# A helical minibinder against a MoaD/ThiS family protein

Our target was a MoaD/ThiS family protein from a Nitrososphaeria archaeon. The site was a stretch of largely hydrophobic strands, bordered by loops and short helical segments.

The target sequence: MKIEFIGPLKKVAGVSGLELTIDGEKKLLDVLRMLPESLKERILESSGEISPEIMVLVNGVEVKSLGLENMHVKESDRIILIPIIHGGAFRDFN

The starting minibinder: EELSFEELWARAARELRRAFELYEDGDEDIFEEIMREYFENRDYYRDLFEAARRRRRRRRRRR

Computed backbone of the complex, before any changes:
Amino acid sequence: MKIEFIGPLKKVAGVSGLELTIDGEKKLLDVLRMLPESLKERILESSGEISPEIMVLVNGVEVKSLGLENMHVKESDRIILIPIIHGGAFRDFN
Amino acid sequence: EELSFEELWARAARELRRAFELYEDGDEDIFEEIMREYFENRDYYRDLFEAARRRRRRRRRRR
Repeated sequence: MKIEFIGPLKKVAGVSGLELTIDGEKKLLDVLRMLPESLKERILESSGEISPEIMVLVNGVEVKSLGLENMHVKESDRIILIPIIHGGAFRDFN
Repeated sequence: EELSFEELWARAARELRRAFELYEDGDEDIFEEIMREYFENRDYYRDLFEAARRRRRRRRRRR
């Protein structure tokens, strides 16, 4: 499974993307919890929910806005993480 | 009442475009690929959305 990082998230990760191996289907949130702690701190809230400052795409489709954040994903799916700016709320992770 | 799939889809598309405008200097090809995939997968995600809505309706009707 491929996970790609856009913009400032590339700097946090030190790479533009990661590959993870998963068996069968997993919850999207469980896959995100597999990421390194430095990325999880930017992507997930302390509640375990996806940060409102991060857009999550599965196969090119933004899932949070459609209420699909509880969907399952499989090895062939591609996840892209994009920082969102809401009137200057997003901090630069330079 | 809840927004329709089409309204939520349109909102998501606008948010995506805005995010790329702020961060994608030099990344135009990636944005165009993502938008193409976004629209090509619309029916699949519409089906997922409708299934999730049906599950929520069943939960609300239980007593």

Nobody measured binding here: every structure and every effect came from a computational prediction. Each mutant was made from the best design so far, which I'll call the baseline, and was compared with it.

## The helices against the hydrophobic surface

Let's begin with F49V. F49, in the binder's second helix, rested against target L66. The mutant was predicted to bind far less avidly than the baseline. It had no reliable placement on the target, perhaps because valine was too short to cover that leucine.

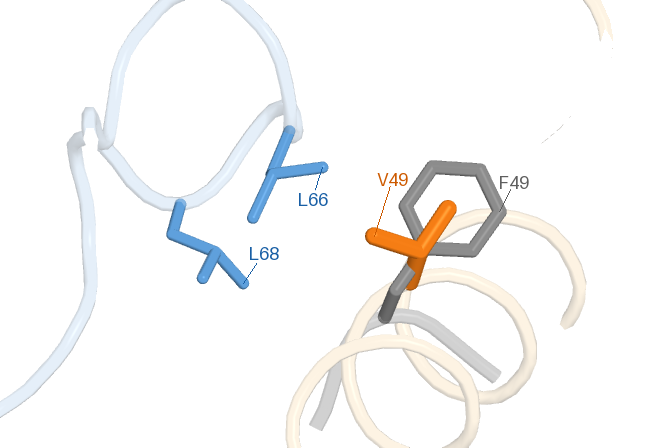
F49V beside target L66 and L68, with the old side chain in gray, the new one in orange and target residues in blue. These views use one predicted model apiece and draw its polar contacts as dashes; a bond that most other predictions lack is treated as absent in the text.

I34V changed a second-helix residue that sat against target L57, G60 and I80. Predicted affinity fell steeply, and the model found no convincing complex. Valine is just one carbon smaller, which suggested that the fit against these strands depended on isoleucine's full reach.

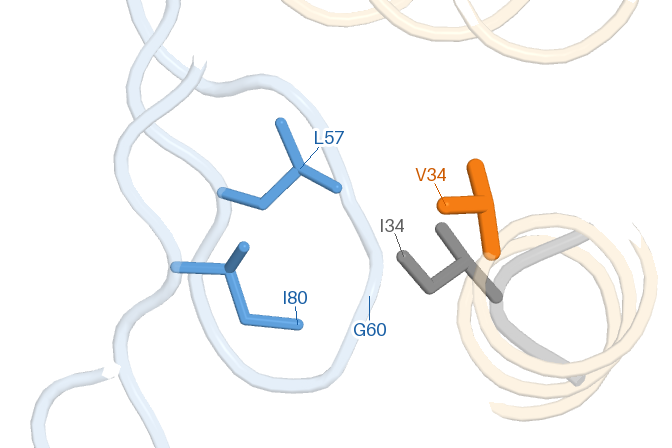
I34V, overlaid on the earlier pose, with target L57, G60 and I80.

Next, I34V came paired with Y45Q. Binder Y45 hydrogen-bonded to the backbone of target V58 and lay against V61, L68 and M71. In this model, the pair left the binder much worse at binding, with no dependable pose. Since I34V alone had done the same, we learned little about the glutamine.

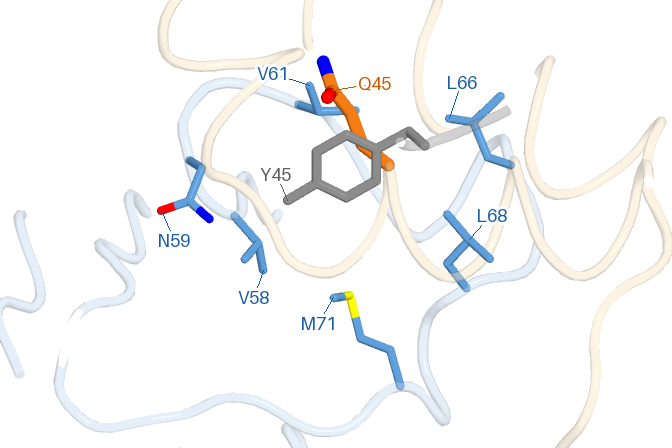
Y45Q, overlaid on the earlier pose, near target V58, V61, L68 and M71.

F5Y took us to the first helix, where F5 touched target L66. The call was that predicted binding was sharply down. The binder's position became uncertain; possibly the added hydroxyl was hard to accommodate beside that hydrophobic patch.

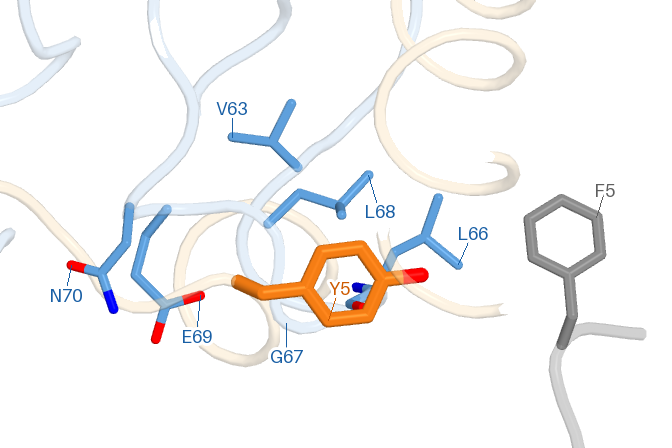
F5Y, overlaid on the earlier pose, near target L66, G67 and L68.

At the other end of that helix, L22M replaced a leucine resting on target I85. This mutant was expected to bind much less avidly than the baseline. It could not be placed with confidence, and the contacts did not explain so large an effect from so mild a substitution.

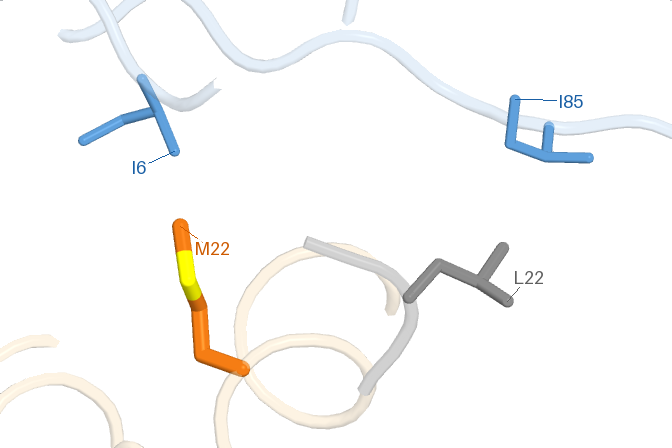
L22M, overlaid on the earlier pose, with target I6 and I85.

Now consider F5W, A12N and L48I together. Binder F5 met target L66, A12 grazed E62 and S65, and L48 met L68. Computed affinity decreased greatly, and no trustworthy pose emerged. A bulkier ring, a polar group in a small space or altered branching could each have been responsible.

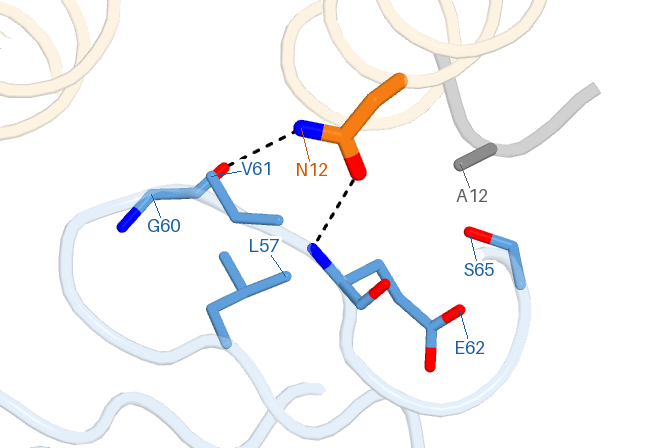
A12N among target L57, V61, E62 and S65.

Another mutant combined L22Y, Y45V and F49H. The old residues covered, respectively, target I85, the patch around V58 and V61, and L66. In the model, the binder appeared far worse at binding and had no settled position. Removing hydrophobic surface from the second helix was a plausible cause, though no substitution was isolated.

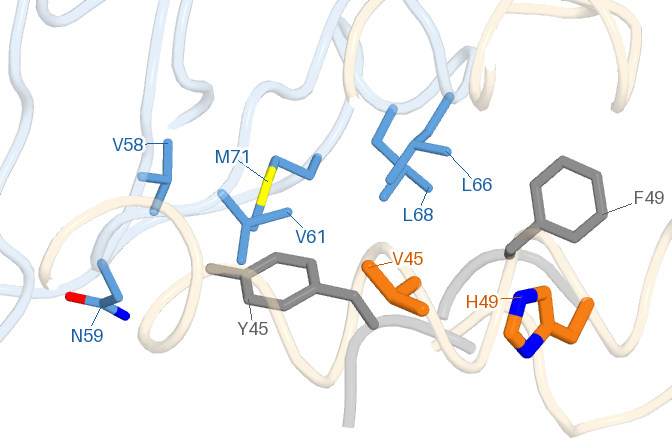
Y45V and F49H, overlaid on the earlier pose, with target V58, V61, L66 and L68.

What about Y45M alone? Recall that the tyrosine bonded to target V58 while covering V61, L68 and M71. The prediction put binding far down, with no credible docking. Methionine is hydrophobic but lacks both ring and hydroxyl, so greasiness alone was probably insufficient here.

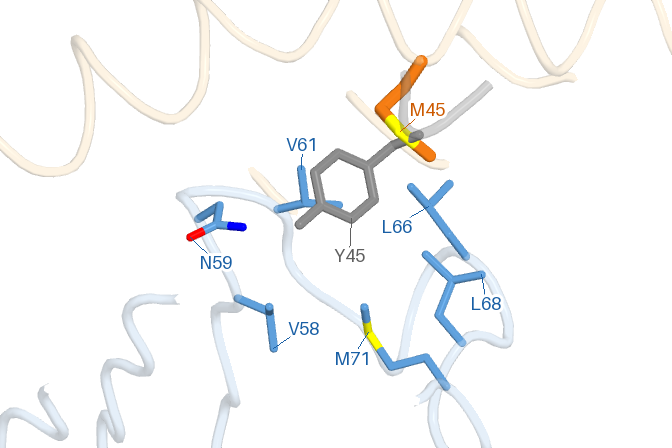
Y45M near target V58, V61, L68 and M71.

## Around target I85 and the loop from N59 to E62

L22G removed the binder side chain that leaned on target I85. This mutant was predicted to bind more avidly, and it became the baseline. Glycine only brushed I85, while binder I30 gained contact with target I6, and L48 with M71. Binder E15 lost its hydrogen bond to target S65, and L16 and Y23 lost their packing against L57 and P83. Perhaps glycine let the end of the helix resettle in a way that leucine and methionine did not.

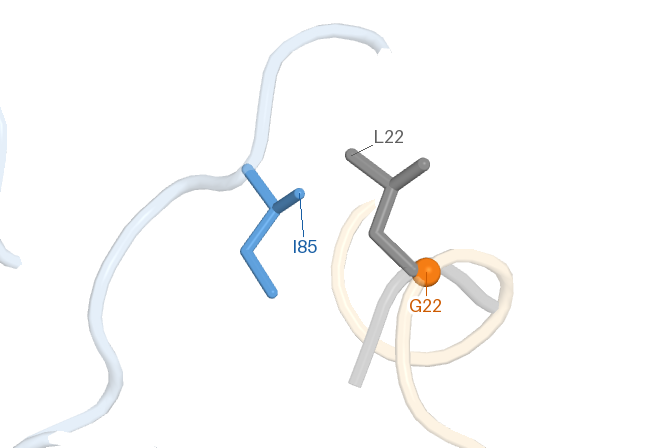
L22G beside target I85.

Y38A shortened a second-helix residue that, in this baseline, only skimmed target N59, G60 and V61. Predicted affinity decreased, so tyrosine stayed. Alanine packed against G60, and other contacts appeared, including a salt bridge from binder D25 to target K10. But binder W9 left L66, I30 left I6, and E37 lost its bond to the G60 backbone. The ring may have helped set the binder's orientation.

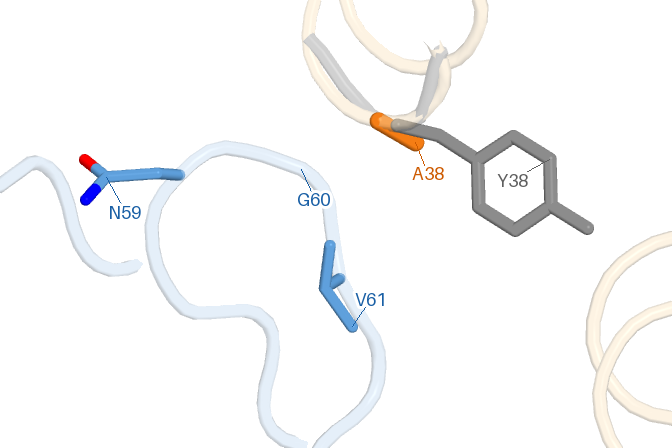
Y38A beside target N59, G60 and V61.

Then came L3P, E15R and I30L. Binder L3, in a loop, had no lasting target contact; E15 grazed target M55 and S65; and I30 packed against I6 and I80. In this model, the trio appeared to make a better binder, and all three were carried forward. R15 lay against target E62 and formed a salt bridge with it, while binder Y38 gained packing on V61. P3 stayed clear, and L30 only brushed target E4, I6 and R78. In the starting design E15 had sat near the like-charged E62, so charge reversal was an attractive explanation, but it was never tested alone.

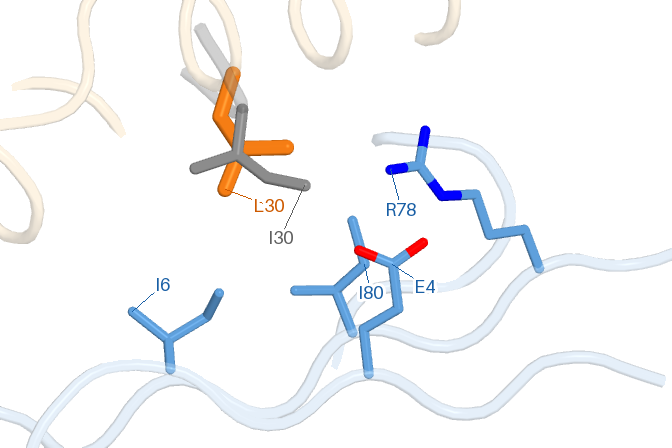
I30L with target E4, I6, R78 and I80.

## The rim and center of the interface

R18E, G22P and Y45R arrived together. Binder R18 made no steady contact, G22 grazed target I85, and Y45 bonded to V58 while covering V61, L66, L68 and M71. The call for predicted binding was a large drop. E18 and P22 made no lasting target contact. R45 kept the V58 bond and V61 contact but lost the rest. Elsewhere, despite some new contacts, binder F20 left target I82, Y38 left V61, and N41 lost its bond to N59. Reduced hydrophobic coverage, or a proline straining the helix, might have been to blame.

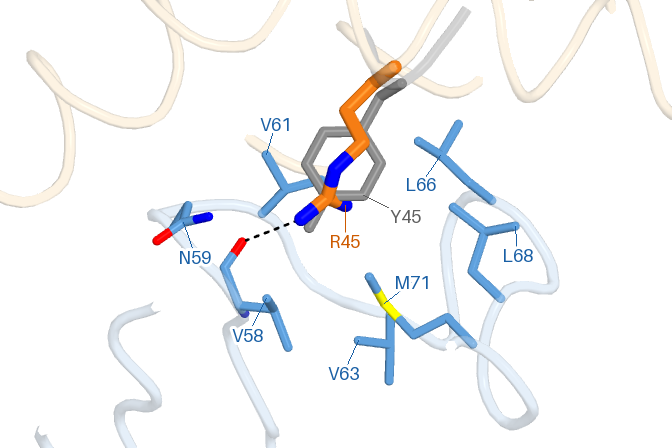
Y45R with target V58, V61, L66, L68 and M71.

D29A changed a second-helix residue with no persistent target contact. The mutant was expected to bind about as well as the baseline, and it was not kept. Alanine did not engage the target either, which probably explained the indifference.

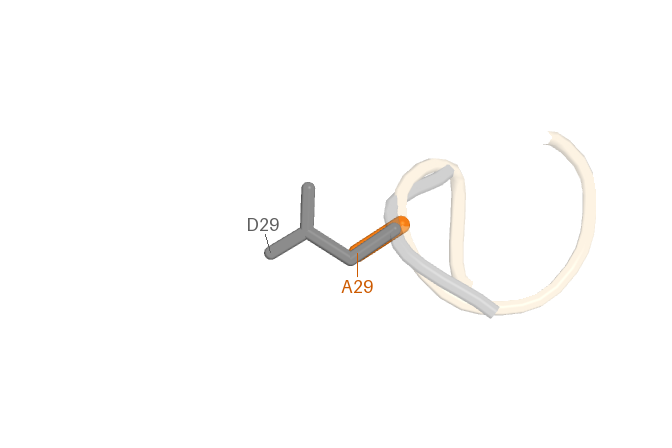
D29A, with no target residue close enough to be drawn.

I34V was then tried on this baseline, where the isoleucine still met target L57, G60 and I80. Modelled affinity decreased sharply, again without a reliable pose. The substitutions gathered elsewhere apparently could not make up for the missing carbon.

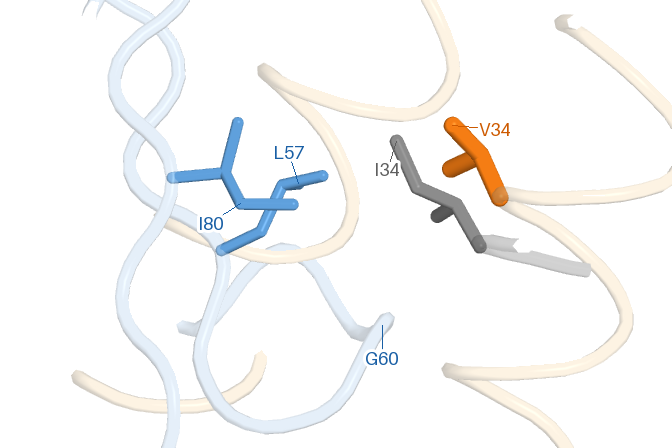
I34V, superimposed on the earlier pose, beside target L57, G60 and I80.

L8A and E21D both shortened first-helix side chains. L8 by now only grazed target S65 and L66, and E21 had no stable contact. In the model, the pair left the binder better at binding, and both entered the baseline. A8 packed against L66, while D21 stayed off the target. Binder F5 lost its contact with target L66, and Y23 with I6. A smaller residue may have let the helix sit closer, although I can't separate the two substitutions.

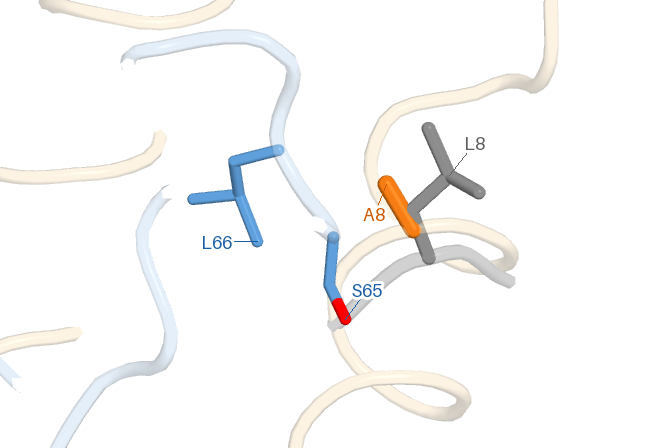
L8A beside target S65 and L66.

On that background, I34V once more trimmed the residue facing target L57, G60 and I80. The call was that predicted binding was far down. No convincing complex formed, consistent with a need for close packing at this spot.

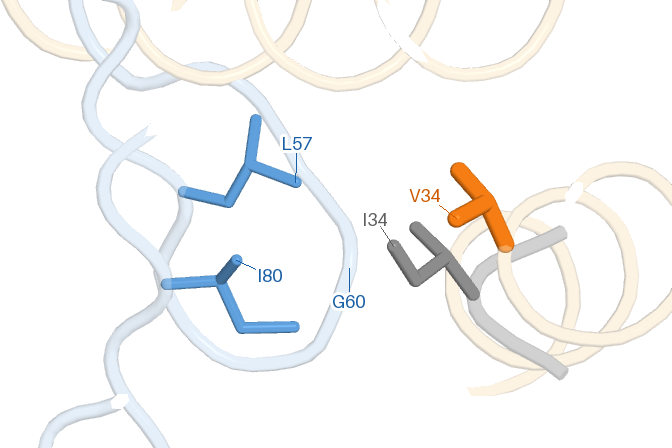
I34V, laid onto the earlier pose, facing target L57, G60 and I80.

## The interface as a whole

The best design carried L3P, L8A, E15R, E21D, L22G and I30L. It had a confidently modelled interface and was predicted to bind far better than the start.

Its sequence: EEPSFEEAWARAARRLRRAFDGYEDGDEDLFEEIMREYFENRDYYRDLFEAARRRRRRRRRRR

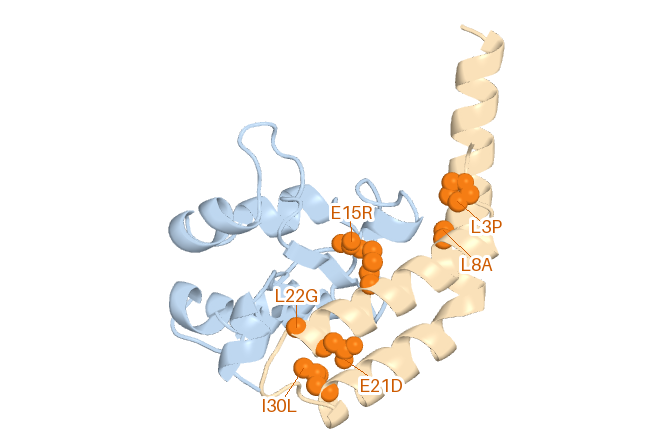
The final complex, with the target in pale blue, the binder in pale orange and side chains that differ from the start as orange spheres.

So what did this target want? On the second helix, the predictions favored isoleucine at binder position 34 against target L57, G60 and I80, and tyrosine at 45, bonding to V58 and covering the hydrophobic patch beside it. They also favored keeping the aromatic F49 on target L66 and Y38 on V61. Binder W9, L16, F20, Y23 and L48 extended the packing, E33 and E37 paired with target R78, and N41 bonded to the N59 backbone, though none of these was varied alone.

On the first helix, the predictions favored glycine at 22 and, as parts of combined substitutions, a small residue at 8 and a positive charge at 15 facing target E62. They argued against tyrosine at 5, methionine at 22, replacing the rings at 38, 45 or 49 with aliphatic side chains, and shortening I34 by even one carbon.